The target was a DNA-binding response regulator of the OmpR family from Salinibacter ruber, or possibly a single domain of that protein.

Target sequence: MNDTQARILLIEGNEVHARATRNCLEKWHDVVLSSSVEEALDRFVPSDFDLLIIDWRLPGESGLSFAHDLQEGLGGEDLPIMMQTSEDRAKYVREAVEAGVDDYVVKPVRCETLRERVALLLEPSPACPQIAL

The binder was an 88-residue helical miniprotein.

Starting sequence: REKFKKIRKDLLILVLLFGIDNDADFYRRFRKLLREFARFVDNPDVPDERHEELLKEFFKDNNDKFEEAVADNKEYRDLYKSILKRIQ

Modelled complex:
């Protein structure tokens, strides 16, 4: 495994969207695709990854439901979660944040924007940062 | 500690909404500040009084930006005011 790049789990039911998203990121990161939560869990555990990118609407368990499960102790409490969706209304953002989602991206998204959002989620924080001064 | 977690979630909601409506520079700045602040606030070695002090300093330093950003949206203004009230 390459220590200088992240390993990203991408859960997306639409094959065209999944390939497009991976194409945006694969030069910088190891992107592992799954078409559903159930498929991903058959093959992997959350601790295998540095970032989860998940679509809200999936066959089987929804992205929102899975985010909630991870926050309730499926071993993914430290896993940053980016939700992808076509919904931009404030109530959906609130629901996502309440479920433990760390970033919320409205489709369609430009590759440049996606790369920047991923980089920000992967950035380590200092142990005791000096805030605002 | 539950007070700080709820404030952090409400602030994240506000920042993500700005990211949808606003340019990338605004989102980037406040996202980084929020992330650094959240890790500091969650540090078990920091006493609760210090957490409140840091929250107050964060909002004092950024209040004008937040007020400008929420000015045209009542829901966002109400959320921001709610956050400020809980810090008092």
């Amino acid at each position: 495994m390459n220590d200088t790049q992240a390993r990203i789990l991408l859960i997306e039911g639409n094959e065209v969207h999944a390939r497009a998203t991976r194409n945006c990121l694969e030069k910088w990161h190891d992107v592992v695709l799954s078409s559903s939560v159930e498929e991903a869990l058959d093959r992997f555990v959350p601790s295998d990854f540095d970032l989860l990118i998940i679509d809200w609407r999936l066959p089987g368990e929804s992205g929102l439901s899975f985010a909630h499960d991870l926050q309730e102790g499926l071993g993914g409490e430290d896993l940053p979660i980016m939700m992808q969706t076509s919904e931009d209304r404030a109530k959906y953002v609130r629901e996502a944040v309440e479920a433990g989602v760390d970033d919320y991206v409205v489709k369609p998204v430009r590759c440049e924007t996606l790369r920047e959002r991923v980089a920000l989620l992967l950035e380590p924080s200092p142990a005791c940062p000096q805030i605002a001064l | 500690r539950e007070k700080f977690k709820k404030i952090r979630k409400d602030l994240l909601i506000l920042v993500l909404l700005f990211g949808i409506d606003n340019d990338a520079d605004f989102y980037r700045r406040f996202r980084k500040l929020l992330r650094e602040f959240a890790r500091f606030v969650d540090n078990p070695d920091v006493p609760d009084e210090r957490h409140e002090e840091l929250l107050k300093e964060f909002f004092k330093d950024n209040n004008d930006k937040f007020e400008e950003a929420v000015a045209d949206n009542k829901e966002y203004r109400d959320l921001y005011k709610s956050i400020l009230k809980r810090i008092q």

The site spanned two target helices and the strand between them. Its nonpolar residues, including Ala90, Val93, Val97 and Leu120, lay among charged ones such as Arg94, Glu98, Asp102, Asp103, Glu116 and Glu123. The binder's first helix covered the Val93 and Val97 side, while its second presented Tyr27 and three arginines to the other side. All structures and changes in binding described here were computed, and none was checked by experiment.

Round 1 introduced Lys9Tyr, which ranked worse than the starting design. Lys9, in the binder's first helix, had rested against target Val97. With tyrosine there, the complex could not be modelled confidently, so the new contacts were unknown. A rigid ring may have fitted this spot less well than a flexible, positive chain.

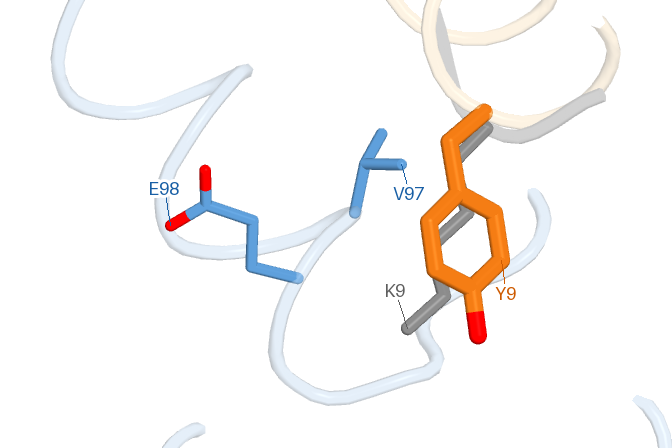
Lys9Tyr beside target Val97 and Glu98, with the old side chain in gray, the new one in orange and target residues in blue. Each close-up shows one of several predicted models, with close polar atoms joined by dashes; a bond that most other predictions lack is treated as absent in the text.

In round 2, Ile13Glu, Arg28Lys and Asp61Lys together were predicted to destabilize the complex. Binder Ile13 had packed against target Arg94 and Val97, Arg28 had formed a salt bridge with target Glu116, and Asp61 lay in a loop without lasting target contact. No reliable pose emerged. Placing a carboxylate against valine was a plausible cost, although the three mutations were not separated.

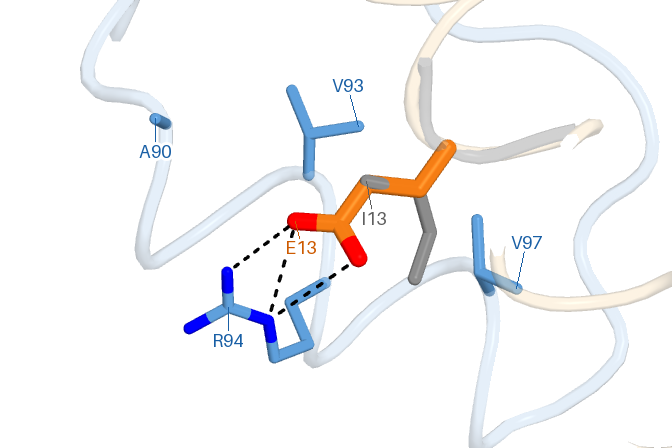
Ile13Glu with target Ala90, Val93, Arg94 and Val97.

Round 3 tried Lys9Trp, and it ranked far worse than the starting design. The contact between lysine and target Val97 again gave way to an uncertain pose. Taken with the tyrosine result, this suggested that the position accommodated aromatic bulk poorly.

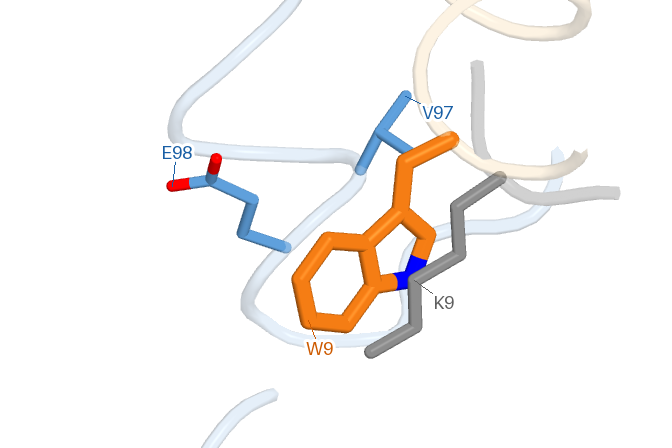
Lys9Trp with target Val97 and Glu98.

Phe40Ile, in round 4, was computed to be favorable and became the running best. Neither side chain at this position in the binder's second helix touched the target consistently, so the contacts did not explain the gain.

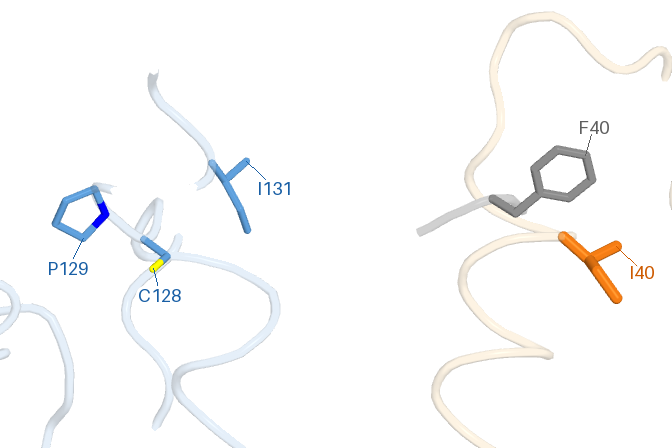
Phe40Ile with target Cys128, Pro129 and Ile131.

Round 5 combined Leu16Ile, Arg28Tyr and Phe58Leu, which ranked better and were all carried forward. Binder Ile16 kept leucine's contacts with target Val93, Asp103 and Tyr104. Tyr28 exchanged the salt bridge to target Glu116 for packing against Leu120, a natural partner for a ring, while position 58 stayed off the interface.

Elsewhere, binder Leu12 gained contact with target Asp102, Tyr27 packed against Asp103, and Arg31 formed a salt bridge with Asp103. A closer fit around these aspartates may have helped, but no single mutation could be credited.

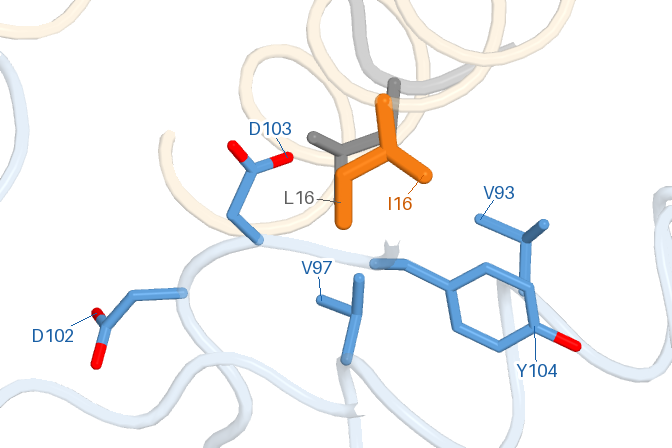
Leu16Ile with target Val93, Val97, Asp102, Asp103 and Tyr104.

With Leu17Trp and Arg35Lys in round 6, the design was less likely to bind, by the model. The contact at binder position 17 moved from target Ala90 to Val93. Arg35 had paired with target Glu123 and packed against Pro126, whereas lysine only grazed Leu120 and Glu123. Lysine preserved the charge but lacked arginine's reach and broad hydrogen-bonding head, which may have mattered, as may the bulk of tryptophan.

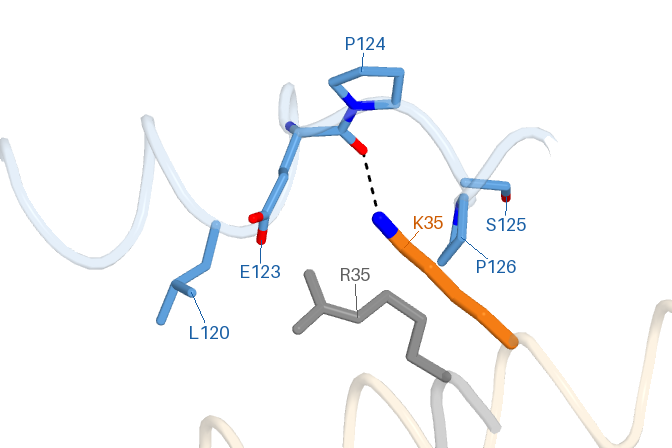
Arg35Lys with target Leu120, Glu123, Pro124 and Pro126.

Round 7 brought Phe26Asn and Leu54Arg, a pair that ranked better and entered the running best. Neither original residue had held a target contact. Asn26 made none either, Arg54 merely brushed target Ile131, and binder Arg39 lost its packing against Ala127. These small changes offered no clear explanation.

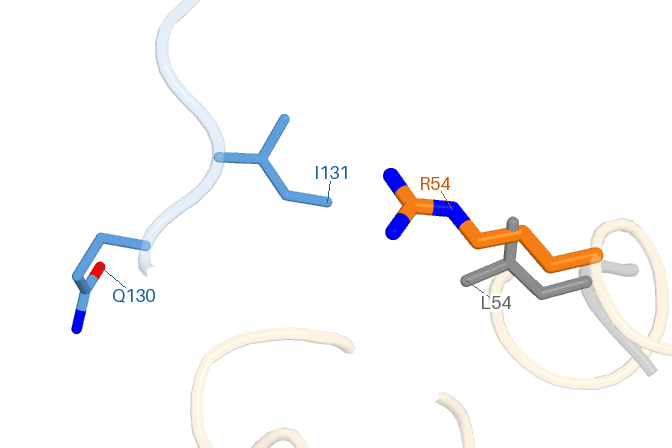
Leu54Arg with target Gln130 and Ile131.

Round 8 made the mutations Lys9His, Arg31His, Arg35Leu and Arg54Val, and the set was computed to be unfavorable. In the running best, binder Lys9 had a salt bridge to target Glu98; histidine kept only the packing on Val97. Arg31 had bonded to the Asp102 backbone and the Asp103 carboxylate, and Arg35 to Glu123 and the Pro124 backbone. Their replacements made no lasting contact, and Val54 lost the light touch on Ile131. Withdrawing long, positive side chains from an acidic surface was the likely collective cost.

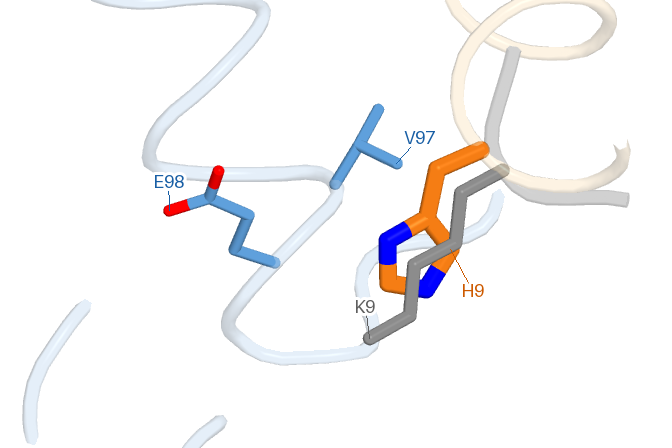
Lys9His with target Val97 and Glu98.

Asp78Glu, in round 9, left the ranking essentially unchanged and was not kept. It lengthened an acidic side chain in the binder's fifth helix, where neither version engaged the target.

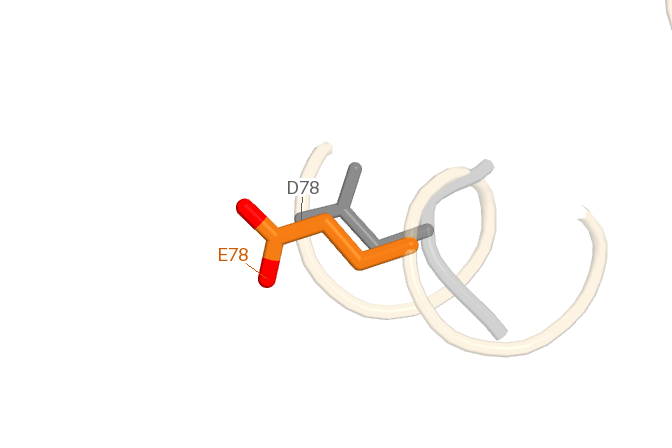
Asp78Glu, with no target residue near enough to be drawn.

In round 10, Glu2Pro, Asp21Ser, Asn43Arg and Asp64Gly were together predicted to stabilize the complex, giving a new running best. The first two lay in the binder's first helix and the others in loops, all without steady target contact before or after. The set made the binder more positive, which might have suited the acidic site, but no direct interaction accounted for the gain.

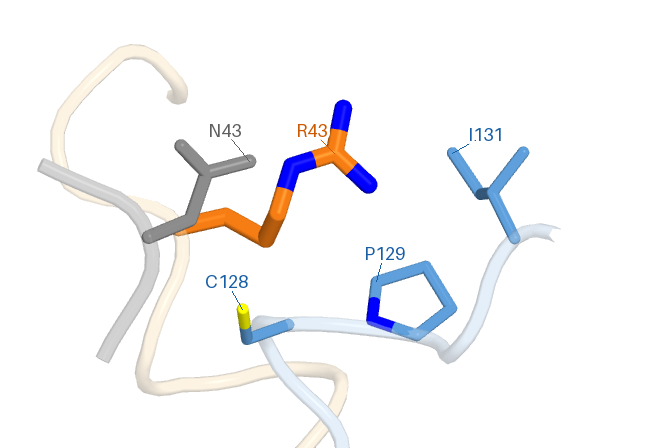
Asn43Arg with target Cys128, Pro129 and Ile131.

Round 11 tested Leu12Ile, which ranked about level with the running best and was not adopted. Both isomers packed against target Val97 and Asp102, suggesting that either branching pattern fitted at this size.

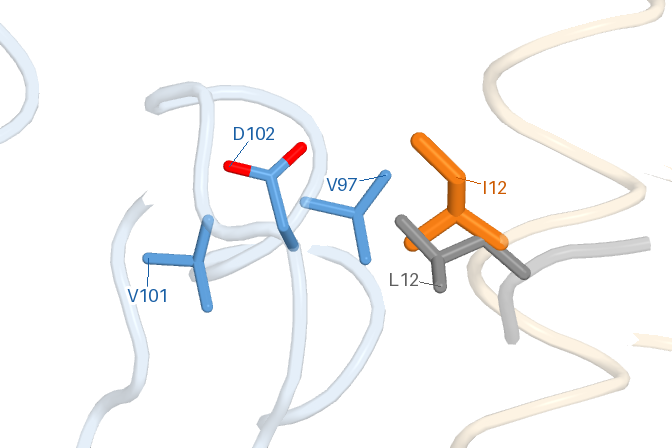
Leu12Ile with target Val97, Val101 and Asp102.

Leu12Phe followed in round 12 and was predicted to destabilize the complex greatly. The ring retained leucine's contacts and also reached target Val101, and binder Tyr27 gained a hydrogen bond to Arg117. However, binder Tyr28 left target Leu120 and Arg31 lost its salt bridge with Asp103. The larger side chain appeared to gain local contact at the expense of the neighboring helix's fit.

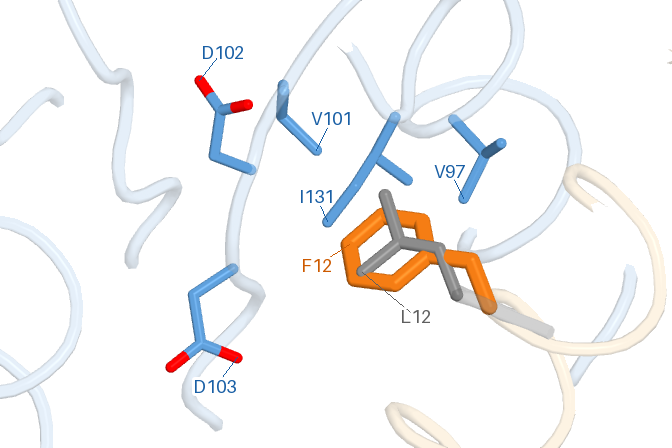
Leu12Phe with target Val97, Val101, Asp102 and Asp103.

Round 13, Leu33Val, was computed to be neutral, and leucine stayed. Although it lay in the binder's second helix, this position made no persistent target contact with either side chain.

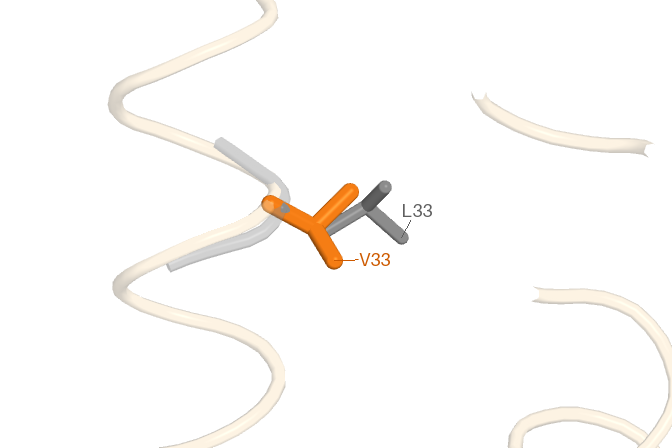
Leu33Val, with no target residue within drawing distance.

Val15Ala, Phe59Met and Lys81Gln, combined in round 14, made little difference to the ranking and were set aside. None of these binder positions engaged the target in either form. A hydrogen bond appeared between binder Tyr27 and target Arg117 without evident net benefit.

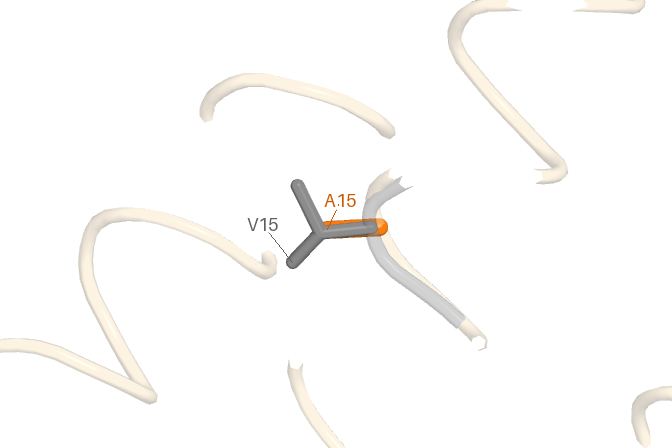
Val15Ala, with no target residue close enough to show.

Round 15 joined Ile20Val, Lys32Ala, Glu75Leu and Ile87Leu; the design was about as likely to bind, by the model, and did not replace the running best. Binder Val20 kept the packing on target Tyr104 and Val106 and added Asp88. Leu75 gave up glutamate's salt bridge with target Arg94, only skimming that residue and Ala90, and binder Arg39 lost contact with Pro126. Positions 32 and 87 remained out of contact. Either the lost interactions mattered little or other changes offset them.

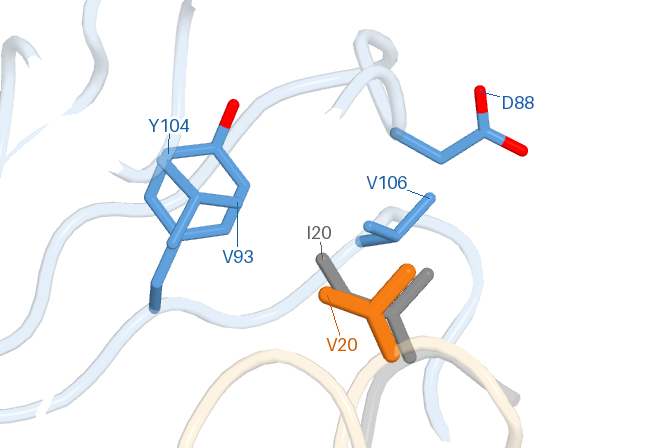
Ile20Val with target Asp88, Val93, Tyr104 and Val106.

The mutations of round 16, Ile16Gln, Arg31Lys and Asp42Asn, ranked worse. Binder Gln16 preserved isoleucine's contacts and added hydrogen bonds to target Asp103 and the Tyr104 backbone. Lys31 lost arginine's bonds to Asp102 and Asp103, barely reaching Asp102 and Leu121, while position 42 remained marginal near target Ala127. Binder Ile20 gained contact with Val93, and Lys9 lost it with Val97. The new hydrogen bonds may not have repaid the cost of burying a polar amide and losing the arginine's interactions.

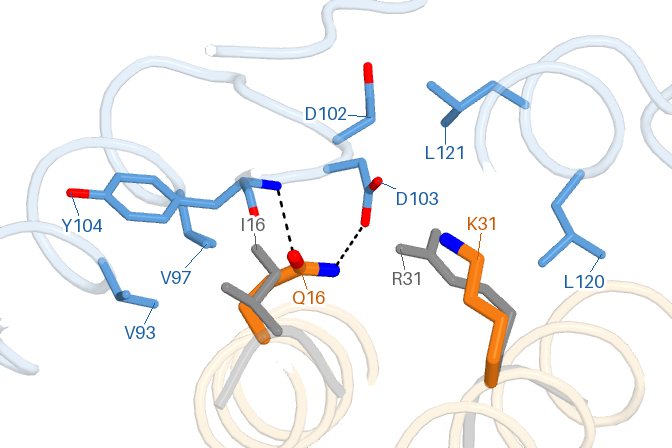
Ile16Gln and Arg31Lys with target Val93, Asp102, Asp103, Tyr104 and Leu121.

Glu52Lys, in round 17, had no appreciable effect on predicted binding and was not retained. This charge reversal in the binder's third helix involved no steady target contact, and it showed that added positive charge did not necessarily help.

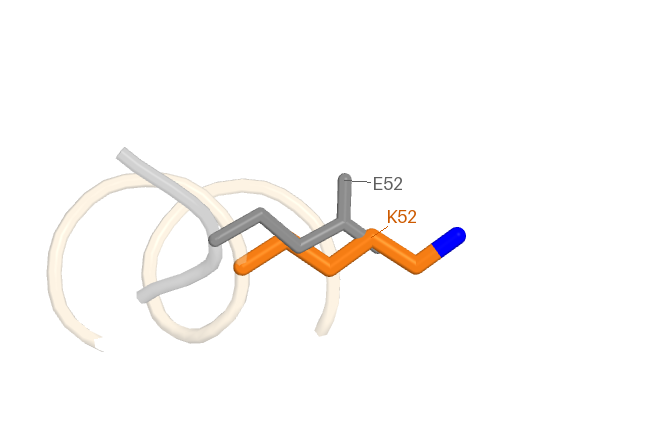
Glu52Lys, with no target residue nearby to draw.

Round 18 applied Leu17Phe, Tyr27Glu and Arg31Glu, which were computed to be strongly unfavorable. Binder Phe17 touched target Val93 as well as Ala90. Glu27 formed a salt bridge with target Arg117 but surrendered tyrosine's hydrogen bond to Asp103 and its packing on Asp103, Arg117 and Leu120. Glu31 lost the bonds to Asp102 and Asp103 and scarcely met Leu120.

The binder also shifted. Its Lys6 took over from Lys9 as the partner of target Glu98, Ile16 left Asp103, and Ile20 left Tyr104. Repulsion between the new glutamates and the target's aspartates was a reasonable explanation, though no mutation was isolated.

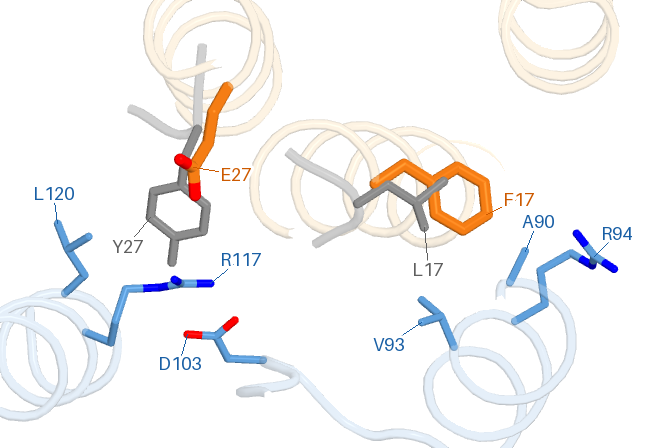
Leu17Phe and Tyr27Glu with target Ala90, Val93, Asp103, Arg117 and Leu120.

The best design overall was that of round 10, which ranked far better than the start and had a confidently modelled interface. It carried Glu2Pro, Leu16Ile, Asp21Ser, Phe26Asn, Arg28Tyr, Phe40Ile, Asn43Arg, Leu54Arg, Phe58Leu and Asp64Gly.

Final sequence: RPKFKKIRKDLLILVILFGISNDADNYYRFRKLLREFARIVDRPDVPDERHEERLKELFKDNNGKFEEAVADNKEYRDLYKSILKRIQ

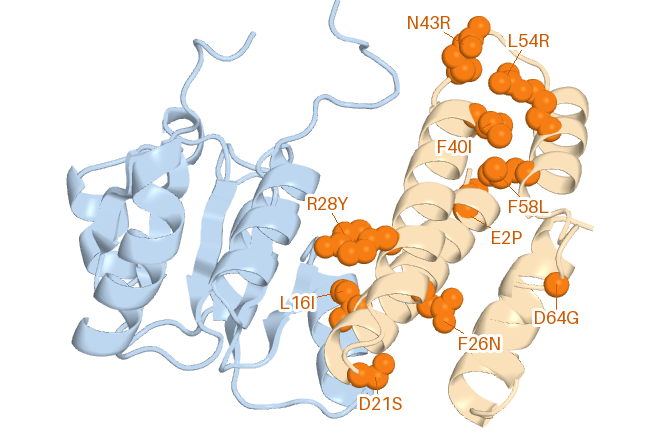
The whole final complex, with the target in pale blue, the binder in pale orange and side chains that differ from the start as orange spheres.

Against this target, the predictions favored medium-sized aliphatic side chains at binder positions 12, 13, 16, 17 and 20, covering the target surface from Ala90, Val93 and Val97 to Tyr104 and Val106. Lysine suited position 9, where it could lie on Val97 and pair with Glu98. In the second helix, the preferred design used Tyr27 and Tyr28 to pack on target Leu120 and hydrogen-bond to Asp103 and Glu116, respectively. Arg31 and Arg35 each joined a target carboxylate, Asp103 or Glu123, to a nearby backbone carbonyl, while the bridge from binder Glu75 to target Arg94 appeared less critical.

The clearest predicted liabilities, each tested alone, were aromatic rings at positions 9 and 12. Evidence from combined mutations also argued against rings at 17, polar replacements at 13 and 16, glutamate at 27, and replacing Arg31 or Arg35, even with lysine. Several computed gains arose at positions with little or no target contact, and their cause remained unexplained.